Client: The target is the CRISPR type III-B/RAMP module-associated protein Cmr5 from Aquimarina: MSTTFSLMVKQIISEGGTDAIPNPARSGYLCKPRDFLSELIRLVSMMQVMKIGVGSEIADIKNKLEIANQSPVIKQSDDRLYNLMEAAIHRITNICLEEGERSQANNEKQLSETYAWAIAGCKLFLEYIASIE

The starting design is a 68-residue minibinder: SDDEDDEGLSDDEKKQRRKHKLMMKAAFKYVDKKNEVEAQKGKISDEDYEKALKKVDEEFEKDKKRIN

Modelled complex:
């Protein structure tokens, strides 16, 4: 089912590309792939501070993203590090979807845009990683 | 954008939207400042490190009081 929020996400995805990924922490801006994990960690940290989601789950996601962000290279063939990163990204994407739909339904435009940018960024970042294999 | 249409929102809904916007901005500021202090771990004394963390925490609490 297409919602107003899901349509917003699709529009943002159409604005990104291989070297310009929607910035998950700064709605309306793009970032370079090399900066994506740092920006995603910034968003997840903000969510942790604002107590968005289940605290232990957000903390676990943040830790896994931080581990991934310390490596200079992540490949799909490096199952351990890639699987850790990919799982964390899928988990935060699902949380952002739930929070984004809620924010949109409650007319919280700034929050819903933030979550839509984060989802679009996560999708395009994973596509970027797949493209460099 | 900051000038997006608030059509159909009650006064309470507009107030809540502004509070959430300000809280999100404060939370990002706190995250940035905490990361700056944490990057200094091992480069400054443990005492100075803890004092800096406490100052960042106190600044965030002041921001929360101001907003709410």
């Amino acid at each position: 089912m297409s919602t107003t929020f899901s349509l917003m996400v699709k529009q943002i995805i159409s604005e990104g590309g291989t070297d310009a990924i929607p910035n998950p922490a700064r709605s309306g801006y793009l970032c370079k792939p090399r900066d994506f994990l740092s920006e995603l960690i910034r968003l997840v940290s903000m969510m942790q501070v604002m107590k968005i989601g289940v605290g232990s789950e957000i903390a676990d996601i943040k830790n896994k993203l931080e581990i991934a962000n310390q490596s200079p290279v992540i490949k799909q063939s490096d199952d351990r590090l890639y699987n850790l990163m990919e799982a964390a990204i899928h988990r935060i994407t699902n949380i952002c979807l739930e929070e984004g739909e809620r924010s949109q339904a409650n007319n919280e435009k700034q929050l819903s845009e933030t979550y839509a940018w984060a989802i679009a960024g996560c999708k395009l970042f994973l596509e970027y990683i797949a493209s460099i294999e | 954008s900051d000038d997006e249409d608030d059509e159909g929102l009650s006064d309470d809904e507009k107030k809540q939207r502004r509070k959430h916007k300000l809280m999100m901005k404060a939370a990002f500021k706190y995250v940035d400042k905490k990361n700056e202090v944490e990057a200094q771990k091992g480069k400054i004394s443990d005492e100075d490190y803890e004092k800096a963390l406490k100052k960042v925490d106190e600044e965030f609490e002041k921001d929360k009081k101001r907003i709410n």

Where do they meet?

Consultant: Mostly along the binder's first helix. Binder F28 rests against target A25, R42, L43 and M46, and binder M24 against target M50, Q110, L111 and T114. Binder A27, Y30 and second-helix F60 gather around target V49. Binder D32 forms a salt bridge with target R42, while binder R17, H20 and K21 meet the target stretch from N107 to L111. All structures and binding outcomes here are computed, not measured.

Client: What happens with binder mutations D to E at position 5 and A to E at position 27?

Consultant: They are predicted to weaken binding greatly. Originally, loop residue D5 grazes target K109, and A27 nestles against target V49 and M50. The candidate cannot be placed reliably, so its contacts are unknown. A larger, charged side chain probably suits those hydrophobic neighbours poorly, though neither mutation is isolated.

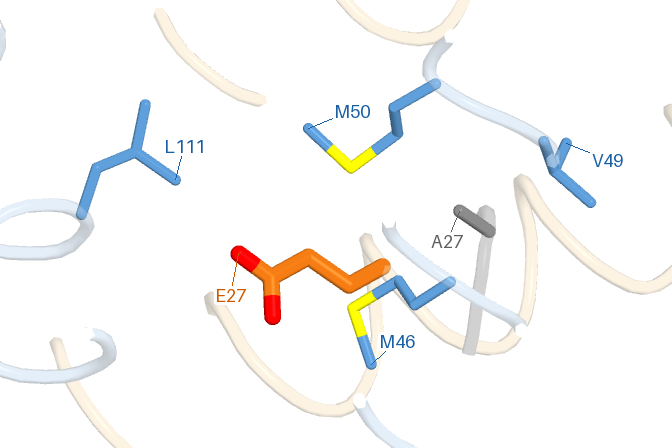
A to E at position 27 near target V49 and M50, with the old side chain gray, the new one orange and target residues blue. The close-ups each come from a single predicted structure, whose polar contacts are dashed; the discussion ignores those that don't recur across predictions.

Client: And A to E at position 27 with F to L at position 28?

Consultant: The modelled interface deteriorates sharply, leaving no dependable arrangement. Glutamate again replaces the alanine facing target V49 and M50, while leucine offers less surface than the F28 ring. Either could be responsible.

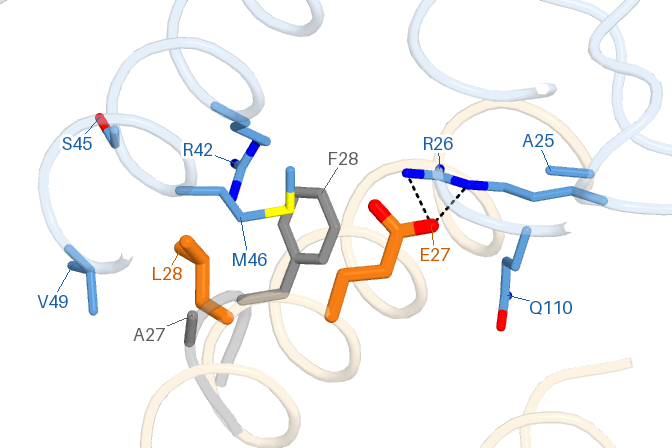
F to L at position 28 and A to E at position 27, near target R42, M46 and V49.

Client: What about M to F at position 24 and F to M at position 28?

Consultant: This candidate underperforms badly in silico, and its placement is uncertain. Both positions stay hydrophobic, which suggests shape matters: flexible methionine may fit between target M50 and L111, and a flat ring beside target R42 and M46.

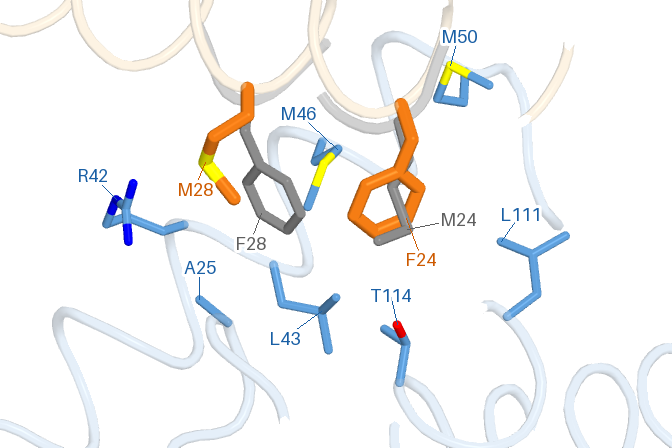
M to F at position 24 and F to M at position 28, near target R42, M46, M50 and L111.

Client: L to R at position 9, together with A to F at position 27?

Consultant: Binding is predicted to weaken severely. Loop residue L9 only brushes target N107 beforehand, whereas A27 sits directly against target V49 and M50. No trustworthy complex emerges, but a bulky ring might hold the helix away from that surface.

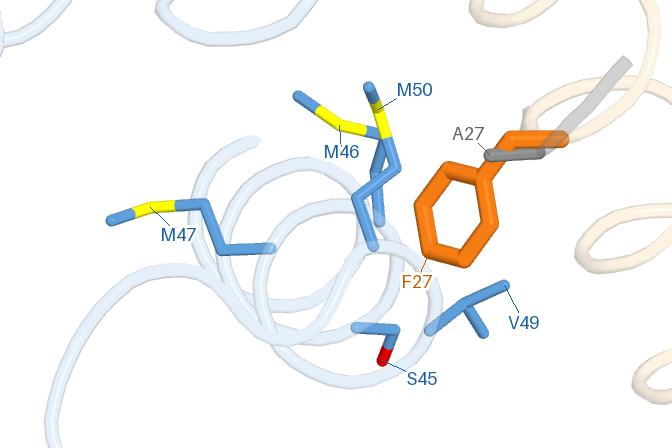
A to F at position 27, overlaid on the earlier pose near target M46, V49 and M50.

Client: How about L to F at position 9 and D to E at position 32?

Consultant: The modelled interface deteriorates greatly, with no settled placement. L9 has just its light contact with target N107 to lose, while D32 pairs with target R42. Glutamate keeps the charge, but its extra length could disturb that pairing.

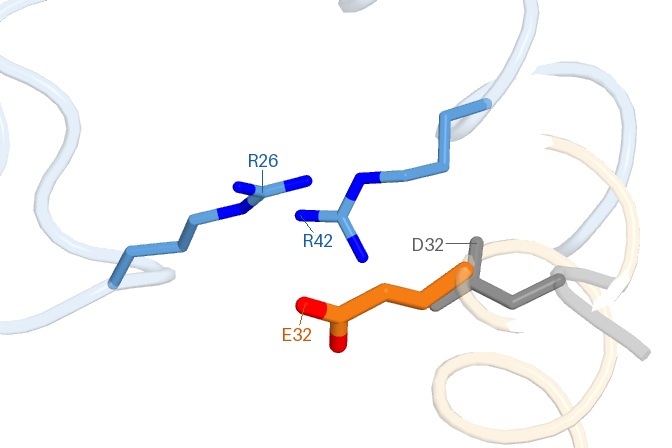
D to E at position 32, near target R26 and R42.

Client: M to Q at position 23 and F to I at position 28?

Consultant: In silico, the pair underperforms by a wide margin. First-helix M23 originally skims target M50. The new contacts are unresolved, but glutamine is more polar, and branched isoleucine may not cover the patch that F28 spans.

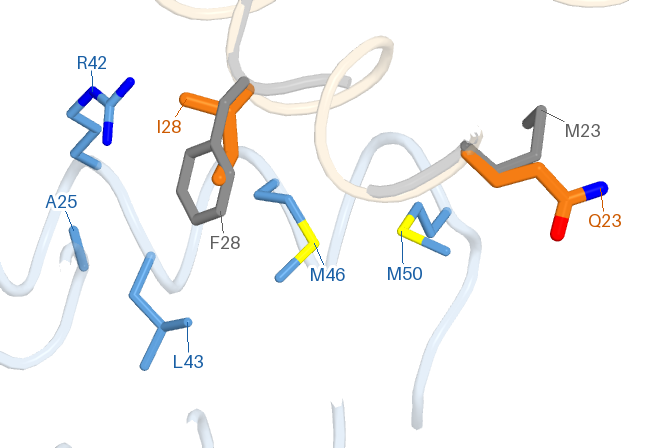
F to I at position 28 and M to Q at position 23, overlaid on the earlier pose near target R42, M46 and M50.

Client: What comes of L to V at position 9 and F to L at position 28?

Consultant: They are predicted to weaken binding substantially. L28 still meets target R42 and M46 but loses target A25 and L43, and V9 gives up the faint contact with target N107. Leucine seems too small to span the patch, although the loop mutation may contribute.

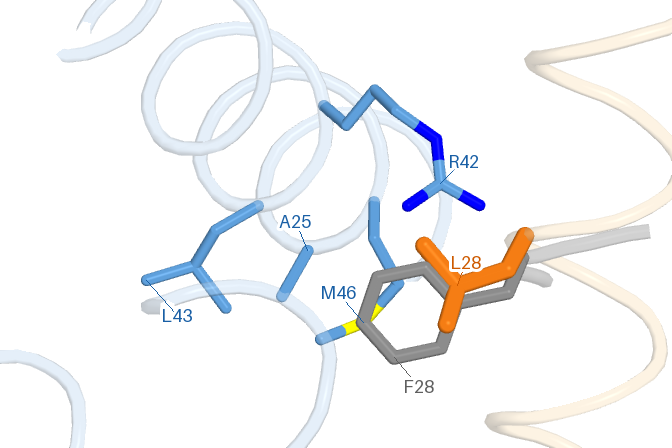
F to L at position 28, near target A25, R42, L43 and M46.

Client: R to K at position 17, with A to F at position 27?

Consultant: The modelled interface deteriorates severely, and the binder's location becomes unclear. R17 originally hydrogen-bonds to the backbone of target N107 and leans on target K109. Lysine may not reproduce that bond, and phenylalanine again risks crowding target V49 and M50.

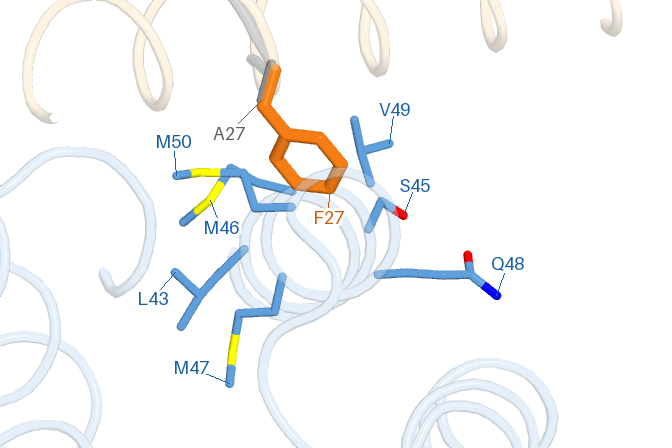
A to F at position 27, overlaid on the earlier pose near target S45, M46, V49 and M50.

Client: And M to R at position 24 with F to L at position 28?

Consultant: This candidate heavily underperforms the running best in silico, without a credible docked structure. Arginine would bring charge between target M50 and L111, while leucine shrinks the neighbouring anchor, so both plausibly erode the hydrophobic centre.

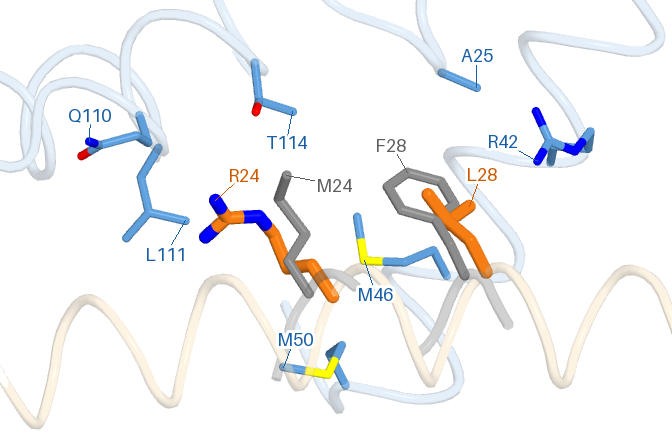
M to R at position 24 and F to L at position 28, near target R42, M46, M50 and L111.

Client: M to N at position 24 and A to F at position 27?

Consultant: Predicted binding weakens drastically, and no new contacts can be trusted. Short, polar asparagine may leave a gap where M24 reaches target M50 and L111, while phenylalanine may overfill the space beside target V49.

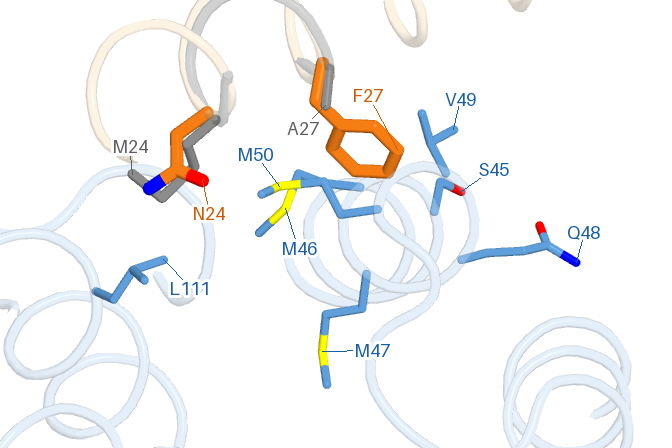
M to N at position 24 and A to F at position 27, overlaid on the earlier pose near target V49, M50 and L111.

Client: What about R to K at position 18 and H to N at position 20?

Consultant: The modelled interface improves, and both mutations enter the running best. H20 lies against target E108 and L111, whereas N20 hydrogen-bonds to E108, whose acidic side chain suits an amide donor. First-helix position 18 has no lasting target contact either way, so the new bond is the likelier explanation, though it is not isolated.

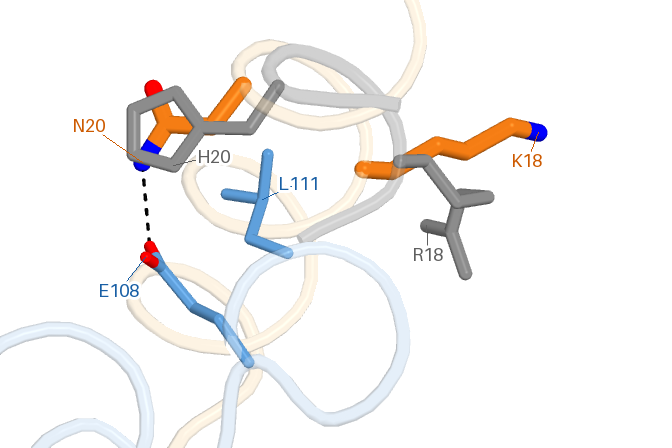
H to N at position 20 and R to K at position 18, with target E108 and L111.

Client: From there, V to I at position 31 and D to N at position 32?

Consultant: These are predicted to weaken binding greatly, leaving the complex ill-defined. First-helix V31 rests on target S45, where isoleucine might be too large. Neutral asparagine also cannot keep the salt bridge from D32 to target R42.

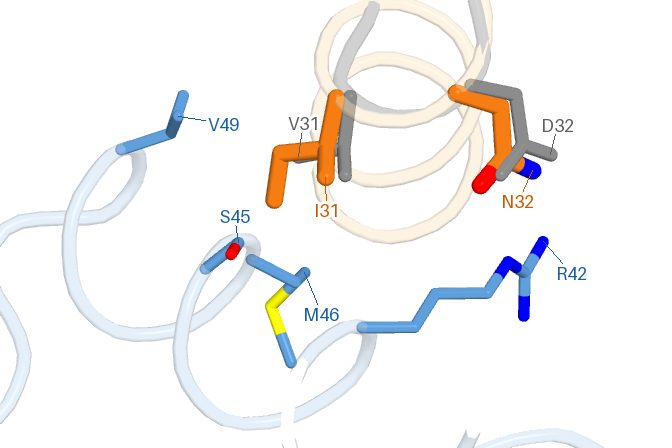
V to I at position 31 and D to N at position 32, overlaid on the earlier pose near target R42 and S45.

Client: D to F at position 3 and D to E at position 32?

Consultant: The candidate underperforms severely in silico and has no reliable placement. Loop residue D3 only grazes target K109, though phenylalanine removes a complementary charge. Glutamate at position 32 again accompanies a large loss, hinting that reach matters in pairing with target R42.

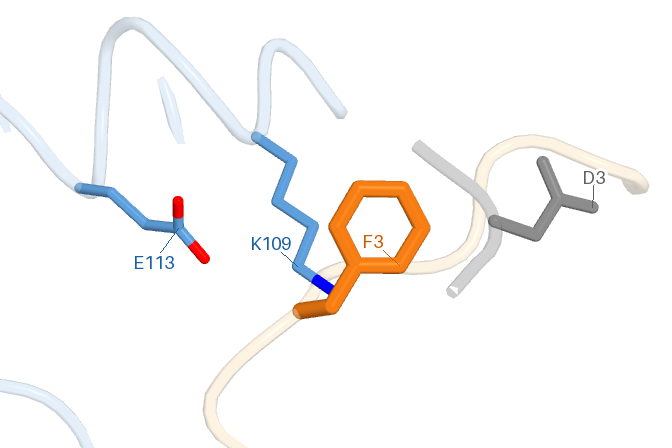
D to F at position 3, overlaid on the earlier pose near target K109 and E113.

Client: How do E to D at position 4 and F to K at position 28 fare?

Consultant: The modelled interface deteriorates drastically, and the geometry is unresolved. Loop residue E4 has no persistent target contact in the running best. Suspicion therefore falls on lysine, which removes the ring and would put positive charge beside target R42.

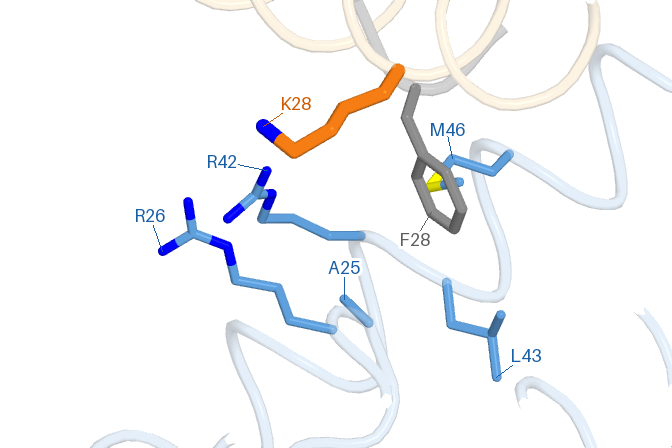
F to K at position 28, near target A25, R42, L43 and M46.

Client: K to D at position 21 and K to E at position 54?

Consultant: This pair is predicted to strengthen binding and joins the running best. K21 simply rests against target Q110. D21 contacts target E108 and Q110 and hydrogen-bonds to the backbone of target K109, Q110 and L111. Those residues begin a helix, so aspartate probably caps its exposed backbone NH groups.

Elsewhere, binder N20 gains contact with target E108, binder M24 with target M50, and binder K25 hydrogen-bonds to target Q110. Second-helix position 54 makes no steady contact before or after, but an indirect contribution remains possible.

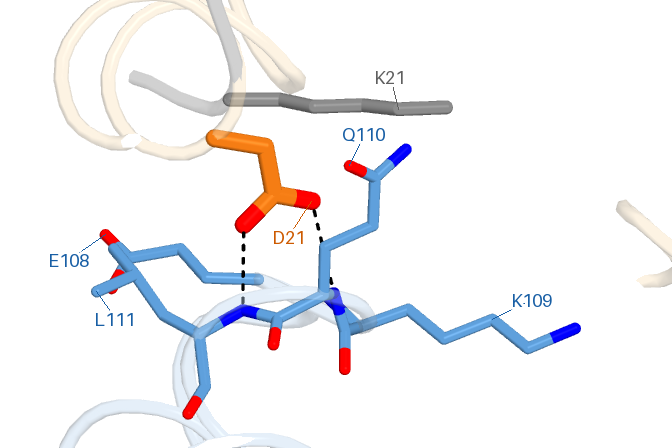
K to D at position 21, near target E108, K109, Q110 and L111.

Client: And N to G at position 20 with D to S at position 32?

Consultant: In silico, this underperforms the running best by far, with no convincing placement. Glycine removes the side chain that bonds to target E108 and may loosen the binder's helix. Serine lacks the charge to pair with target R42.

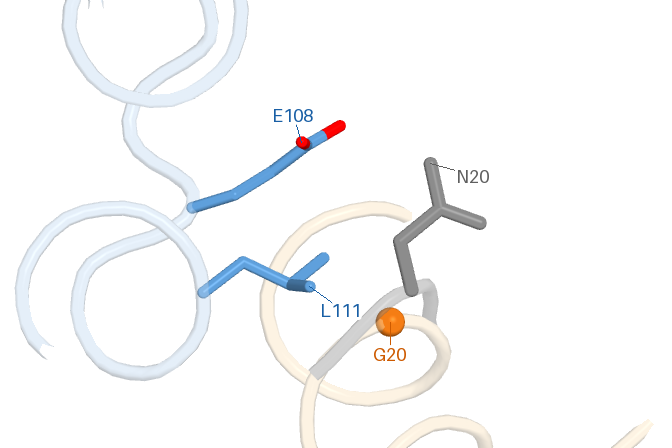
N to G at position 20, overlaid on the earlier pose near target E108 and L111.

Client: What about R to L at position 17 and Q to M at position 40?

Consultant: The modelled interface deteriorates. R17 now only brushes target N107, whereas L17 settles against target N107 and E108. However, binder N20 and D21 lose their packing with E108, and D21 loses its bond to the backbone of target K109. Leucine may disturb that polar network. First-helix position 40 has no stable target contact in either form.

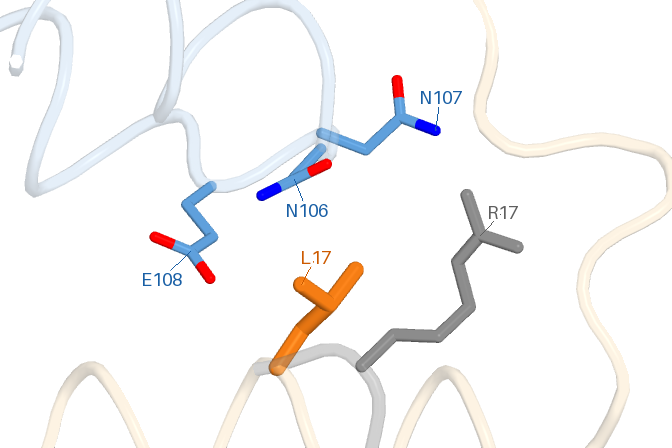
R to L at position 17, near target N106, N107 and E108.

Client: Which design is best overall?

Consultant: The one carrying R to K at position 18, H to N at position 20, K to D at position 21 and K to E at position 54. It far outperforms the start in silico, with a confidently predicted interface.

Its sequence is: SDDEDDEGLSDDEKKQRKKNDLMMKAAFKYVDKKNEVEAQKGKISDEDYEKALEKVDEEFEKDKKRIN

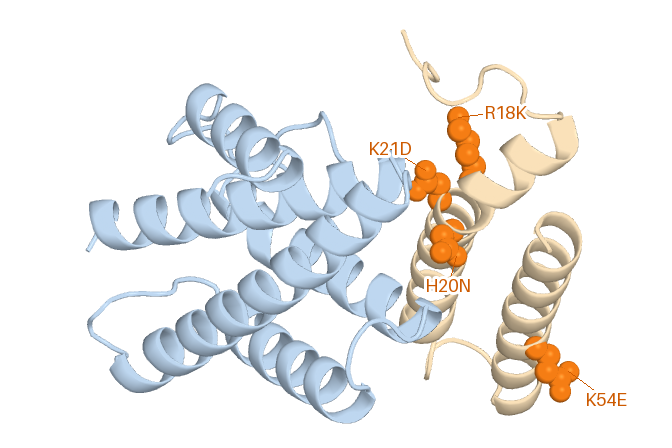
The final complex, with the target pale blue, the binder pale orange and side chains that differ from the start as orange spheres.

Client: So what does this target want from a binder?

Consultant: The predictions favor a helix with a fitted hydrophobic centre and polar anchors on either side. The centre has flexible M24 against target M46, M50 and L111, small A27 against target V49 and M50, and aromatic F28 across target A25, R42, L43 and M46. Binder Y30 and F60 flank target V49, and binder V31 covers target S45.

For the anchors, the predictions favor short polar side chains: binder N20 bonding to target E108, D21 to the backbone of target K109 through L111, and D32 pairing with target R42. Binder K25 adds a bond to target Q110.

They argue against bulk or charge at position 27, replacing M24 or F28, lengthening or neutralizing D32, and gaining contact at position 17 at the polar network's expense. Since the mutations all come in pairs, each single-position preference remains an inference.